Researcher: How does a small protein satisfy an exposed strand edge, with its backbone hydrogen-bonding groups and charged neighbours, while also covering the greasy side chains nearby? That is the problem this site on the hydrogenase maturation factor HypA poses for a 68-residue minibinder.

Target: MHEFSVMSQIVEAVLQEAKKHNVKSVDEVHLEIGELTFLGHEQMKFAYQVLTEKNMLKNSKVIISEKKAKIKCKKCSYNGKIEYEHDPSFHFSLPRFTCPKCSAPVEIVEGKECIIRRIVAEED

Starting binder: QPFAISVSSSKRVTRSNGRIVIEDIELSISLQFMKYQLIEKIEENLGNKKEKKKAIEKVYEYFKPLLQ

Computed backbone of the complex, before any changes:
């Protein structure tokens, strides 16, 4: 599961920062998950619970929000949100990585990152 | 499937009243990861084999110029 692999690296990063700053306990971890990572938020929350069960992050809360994608056309001046092709037969929307004005490829400006926005902790 | 995740240093640390707040650790995820995630979601959510193949072909065409 890709969610577990990504969350394992997030948890390791949080633990490293906690150790660096002599943290006694962690209360909250705030994550911003890029739209274009296609990571499931409920799956990420489950992975957090499992991966923190036996370390100093036990009993901390994870708060997850979405970072919306922003794209920019490589050929014209278009920039904007990513658009999706909706197919009612499948209940699935496929993201479009071409410019809606000129069909040229796009540059992804935002939305492919995960960000640990805040670690709220108690110091010793 | 190789995943390239890089981790930045925190940009800000604030201490007050026995609390510490550490902010803005960024994890960069590769374009290859995004492609494989999207293909996996297509395979999980589309049941029609013809439509699945067509959607996956679109994903390859979209990512081809991005990945070089």

Modeller: All structures and binding effects here are computed, not measured. The binder's second strand pairs with target residues C114 to E123, its first helix lies against target F38 and F92, and its second helix reaches target F97. Each design is compared with the parent sequence, the best so far.

Researcher: What happens to binding with G18→V/F63→P?

Modeller: Predicted binding decreases sharply. In the parent sequence, loop residue G18 makes a backbone hydrogen bond with target E123, and F63 rests on target F97. The variant has no reliable bound structure. Valine may strain the turn, or proline may disrupt the second helix.

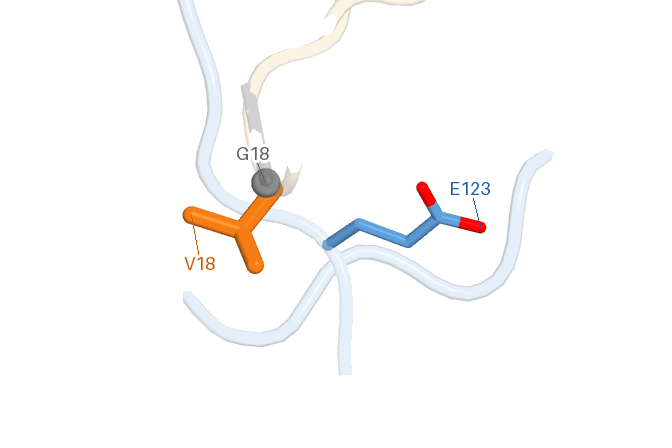
G18→V beside target E123, with the old side chain gray, the new one orange and the target blue. Each close-up shows one of several predicted models, with close polar atoms joined by dashes; the text counts only contacts that most of the models share.

Researcher: How would you classify V13→K/R15→Q?

Modeller: Affinity-reducing, by prediction. Both original first-strand residues contact target H21, and R15 forms a salt bridge with target E123. Neither replacement keeps a steady contact, and binder R12 taking over those partners apparently does not compensate.

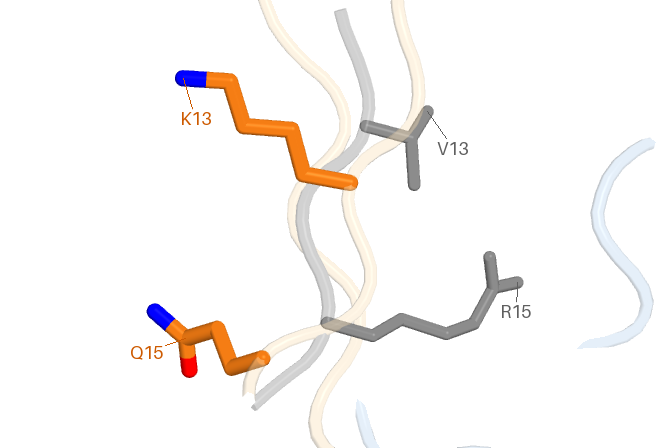
V13→K/R15→Q, with the old binder laid onto the new pose.

Researcher: Is V21→M/I42→N good or bad news for binding?

Modeller: Bad news: modelled binding suffers. Methionine keeps valine's contact with target R118. In the first helix, I42 touches target F92 and L94, while asparagine keeps only the former, suggesting that a polar group suits this oily patch less well.

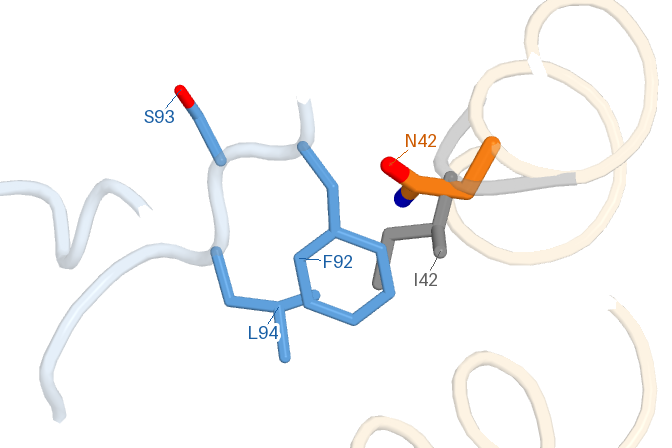
I42→N with target F92, S93 and L94.

Researcher: Following E23→D/N48→Y, how does the binder compare with the parent sequence?

Modeller: It is predicted to bind worse. The shorter aspartate retains the second strand's salt bridge to target R118 but no longer lies against that side chain, which may be the cost. Loop position 48 has no lasting target contact either way.

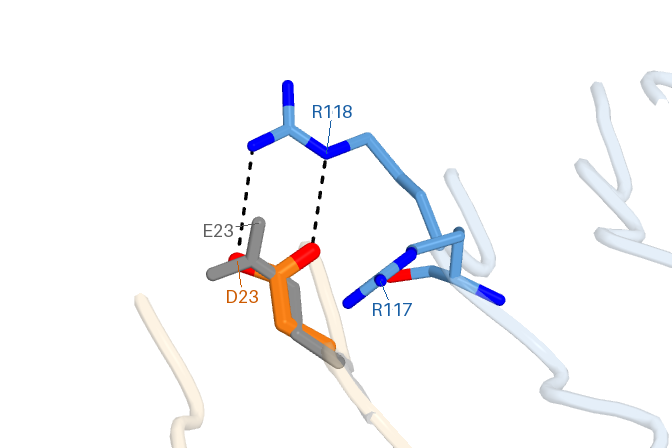
E23→D with target R117 and R118.

Researcher: What does I5→H/I25→Y do to binding?

Modeller: Computed binding decreases. Histidine in the opening loop keeps target Q9 but loses target V6. Tyrosine retains the strand's contacts with target E17 and I116 and adds target A13, yet packing is lost elsewhere along the strand, perhaps because of the ring's bulk.

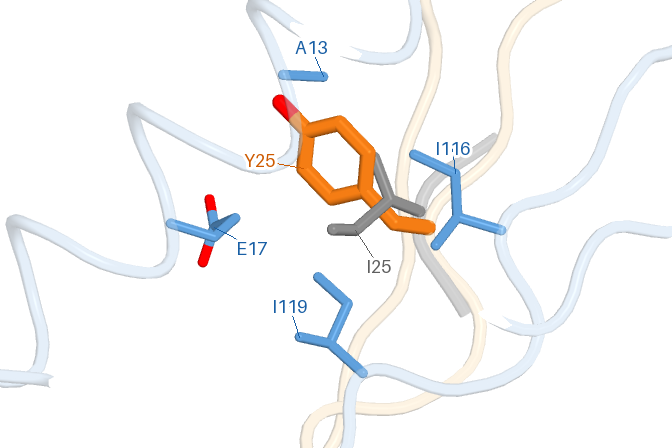
I25→Y with target A13, E17, I116 and I119.

Researcher: Is I20→V/L27→I affinity-enhancing, affinity-reducing or neutral?

Modeller: About neutral in the prediction, so the parent sequence stays. Both strand positions keep their backbone hydrogen bonds. Valine trades packing against target H21 and A121 for target E123, while isoleucine meets target I10, C114 and I116 just as leucine does.

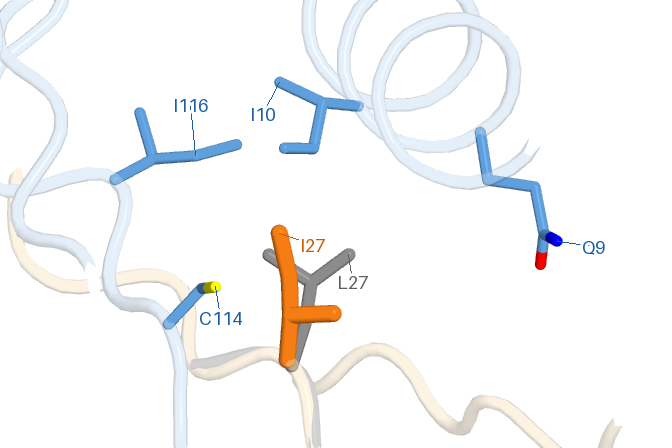
L27→I with target I10, C114 and I116.

Researcher: What is the news on E23→Q/I25→F?

Modeller: Bad: predicted binding suffers greatly, and no trustworthy pose emerges. Glutamine lacks the charge that pairs E23 with target R118, and phenylalanine may crowd the space I25 occupies against target E17 and I116. Either could be responsible.

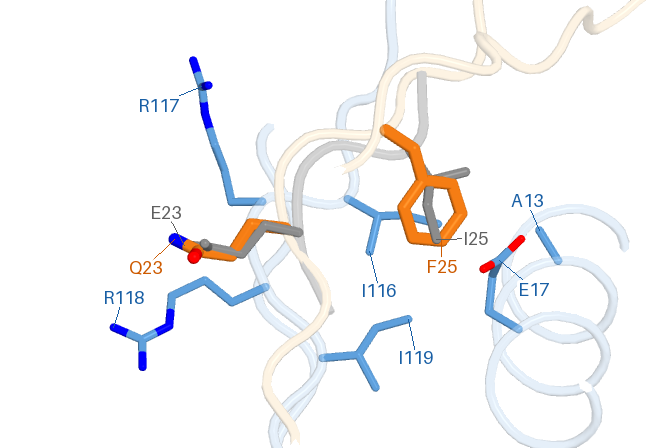
E23→Q/I25→F with target E17, I116 and R118.

Researcher: How does L38→M/E40→F compare with the parent sequence?

Modeller: It is expected to bind worse. In the first helix, methionine keeps target F38, L94 and P95 but loses target F92. Phenylalanine only grazes target H2, to which glutamate hydrogen-bonds. Both losses plausibly matter.

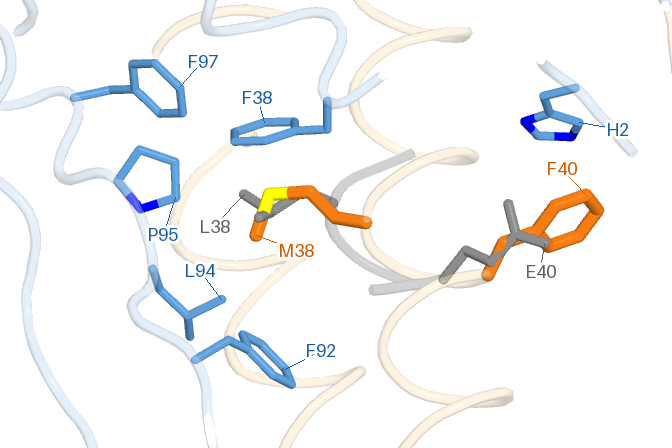
L38→M/E40→F with target H2, F38, F92 and L94.

Researcher: Suppose the replacements are I20→Q/I25→F. What happens?

Modeller: Predicted binding falls steeply, and the binder cannot be placed with confidence. Glutamine puts a polar group where I20 meets target H21 and A121. Every design with an aromatic ring at binder position 25 has fared worse, which suggests a poor fit, though none isolates it.

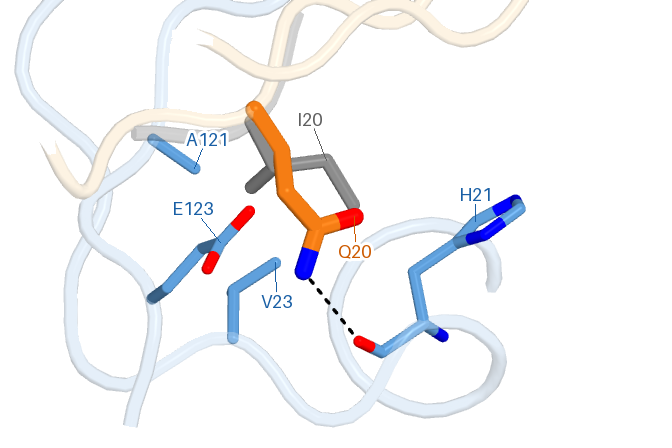
I20→Q with target H21, A121 and E123.

Researcher: Which class does Y62→D/L66→N fall into?

Modeller: Roughly neutral, as modelled, and it is not kept. Aspartate still touches target F97, as tyrosine does. L66 only brushes target K74 and V106, whereas N66 gains a backbone hydrogen bond to that lysine. This may offset binder K58 losing target E85 and L94 from the same helix.

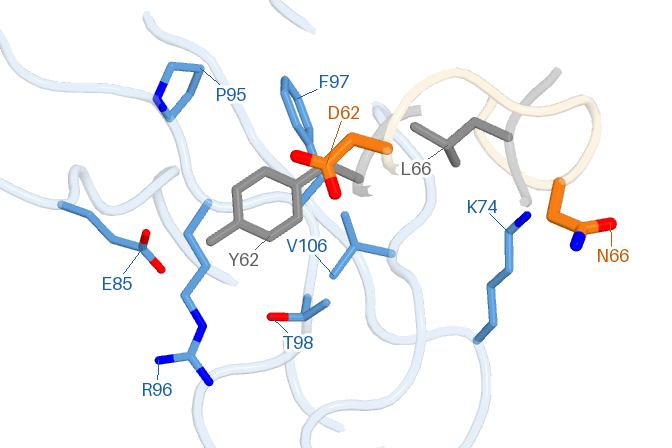
Y62→D/L66→N with target K74, F97 and V106.

Researcher: Good or bad news for V13→Q/P65→R?

Modeller: Bad: computed binding weakens. Glutamine replaces valine's packing against target H21 with a hydrogen bond. In the second helix, arginine reaches target T98, whereas proline scarcely meets target P105. These contacts do not readily explain the decline.

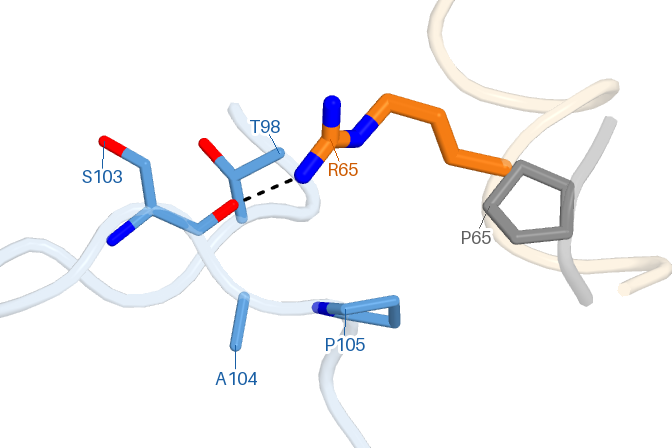
P65→R with target T98 and P105.

Researcher: After R15→S/I22→R, how does the binder compare?

Modeller: It is predicted to bind far worse, with no dependable pose. Serine cannot reproduce R15's salt bridge to target E123. Arginine puts a long, charged chain where I22 nestles against target E17, H21 and I119, possibly upsetting the strand pairing.

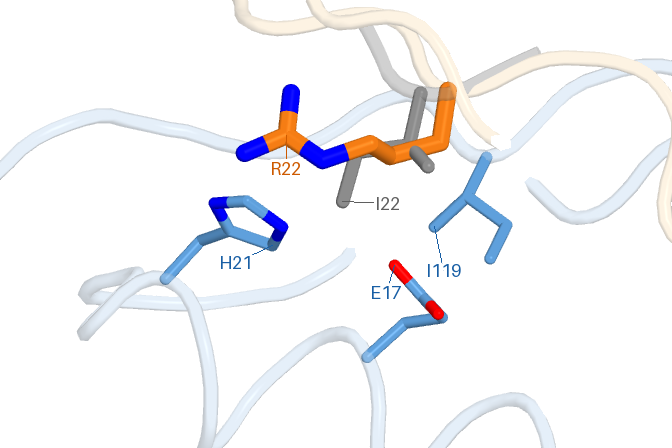
I22→R with target E17, H21 and I119.

Researcher: What happens to binding with Q1→S/L27→I?

Modeller: Predicted binding increases greatly, and this becomes the parent sequence. Position 1 has no steady target contact before or after, and I27 keeps leucine's partners, target I10, C114 and I116. Binder M34 gains target F38, while some other contacts disappear. That does not explain so large a gain, and since L27→I was neutral alongside I20→V, neither replacement earns sole credit.

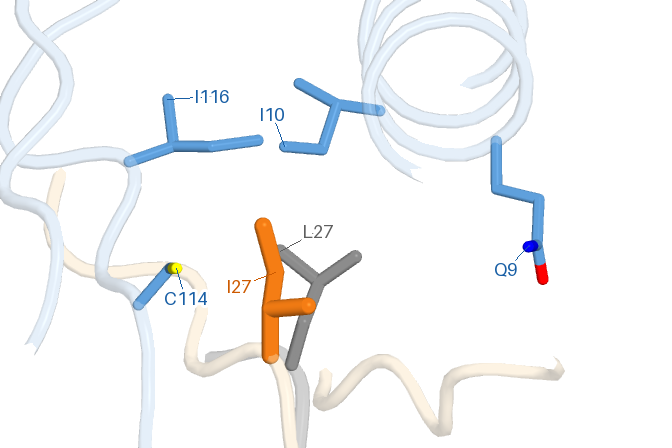
L27→I with target Q9, I10, C114 and I116.

Researcher: How would you classify F33→R/E40→Y?

Modeller: Affinity-reducing, in the model. F33 in the first helix covers target V6, T37 and L39, whereas arginine hydrogen-bonds to target S5 instead. Tyrosine gives up E40's hydrogen bond to target H2 and just skims target M1. The new polar contact probably cannot repay those losses.

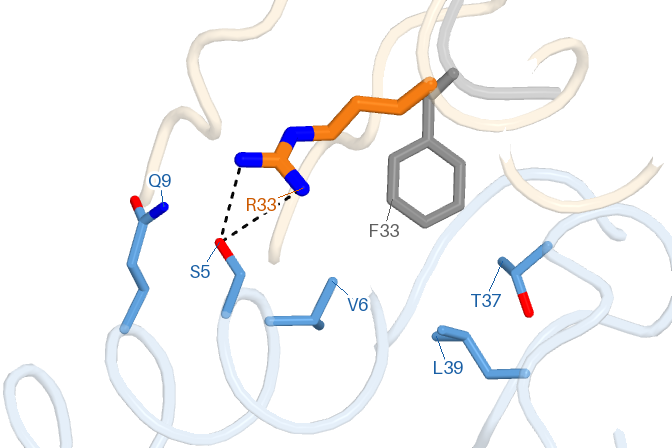
F33→R with target S5, V6, T37 and L39.

Researcher: Is I27→E/M34→I good or bad news?

Modeller: Very bad: predicted binding drops far. Glutamate keeps the backbone bond to target C114 but loses target I10 and I116, probably because charge is unwelcome in that hydrophobic hollow. In the first helix, I34 keeps target L36 and F38 and exchanges target I108 for K112.

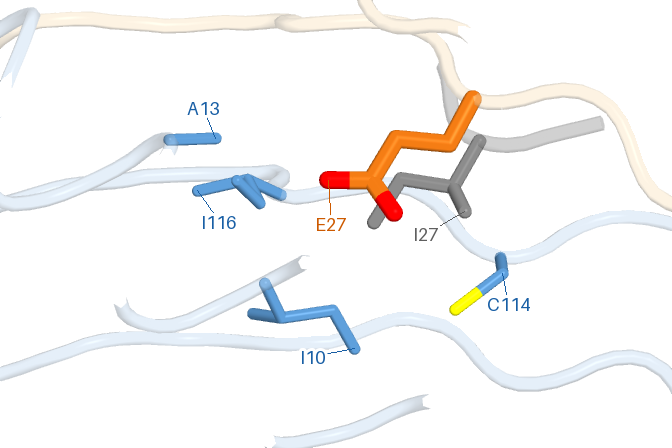
I27→E with target I10, C114 and I116.

Researcher: Following I20→V/I29→L, how does the binder compare?

Modeller: It is predicted to bind better and becomes the parent sequence. Valine again shifts its packing from target H21 and A121 to E123. In the loop after the strand, leucine keeps target T37 and adds target V6, while binder I5 gains target I10. The extra hydrophobic coverage may help, although neither replacement is tested alone.

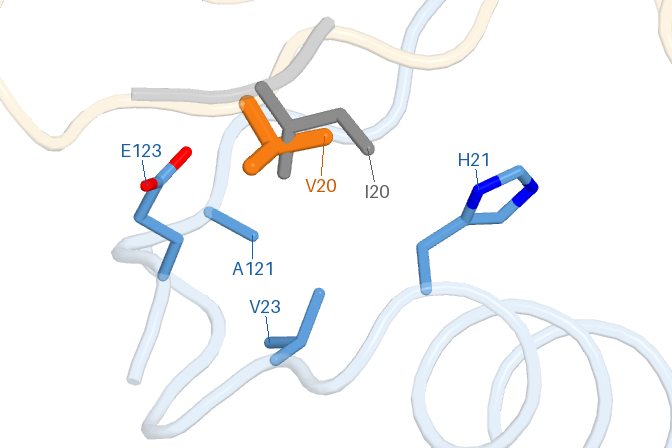
I20→V with target H21, A121 and E123.

Researcher: What does Q37→N/A55→L do?

Modeller: Computed binding stays about level, so the parent sequence stands. Asparagine preserves glutamine's hydrogen bonds to the backbone of target T37 and F38 and adds one to target H2. In the second helix, leucine contacts target F90 and L94, where alanine hardly reaches the latter. The opening loop's lost bonds to target Q9 and packing against target I10 may cancel these gains.

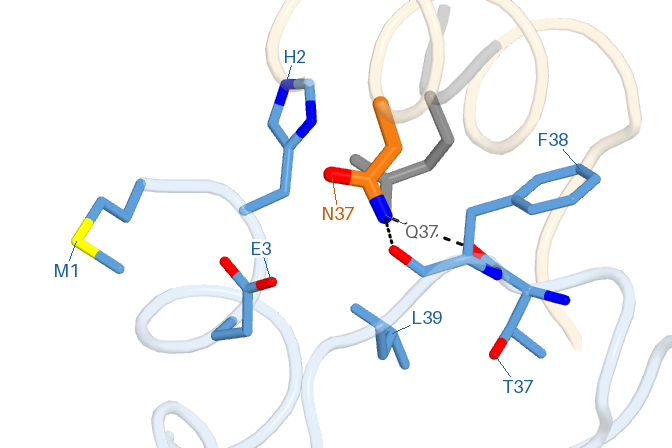
Q37→N with target H2, T37 and F38.

Researcher: Which design is best overall?

Modeller: The one carrying Q1→S/I20→V/L27→I/I29→L. It is predicted to bind far better than the start, with a confidently modelled interface.

Final binder: SPFAISVSSSKRVTRSNGRVVIEDIEISLSLQFMKYQLIEKIEENLGNKKEKKKAIEKVYEYFKPLLQ

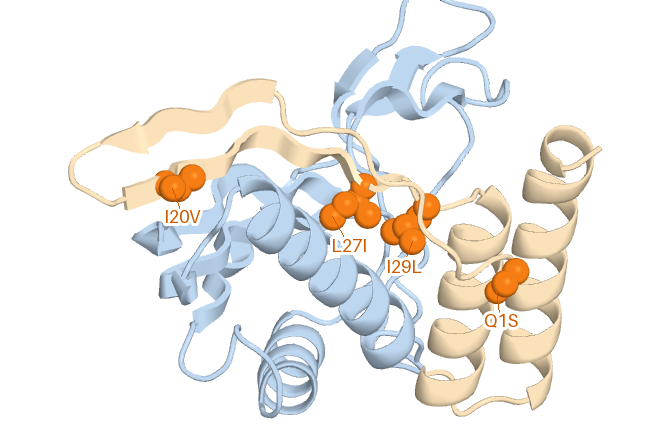
The final complex, with the target pale blue, the binder pale orange and side chains that differ from the start as orange spheres.

Researcher: What does this target want from a binder?

Modeller: The predictions favor a strand whose backbone pairs with target C114 through E123. On the binder, that strand carries branched hydrophobic side chains at 20, 22, 25 and 27, with E23 and D24 opposite target R118 and R117. Beside it, binder V13 and R15 engage target H21, and R15 also pairs with target E123.

Beyond the strand, they favor binder L29 and F33 over target V6 and T37, and nonpolar side chains at binder 34, 38 and 42 against the patch around target F38, F92 and L94. Binder positions 37 and 40 suit hydrogen-bonding groups, while 55, 62 and 66 appear more tolerant.

They disfavor charge at binder 22, 27 or 33, aromatic rings at 25 or 40, polar residues at 20 or 42, and replacements likely to strain the glycine turn or break the second helix. Because every design changes two residues together, each of these preferences remains an inference.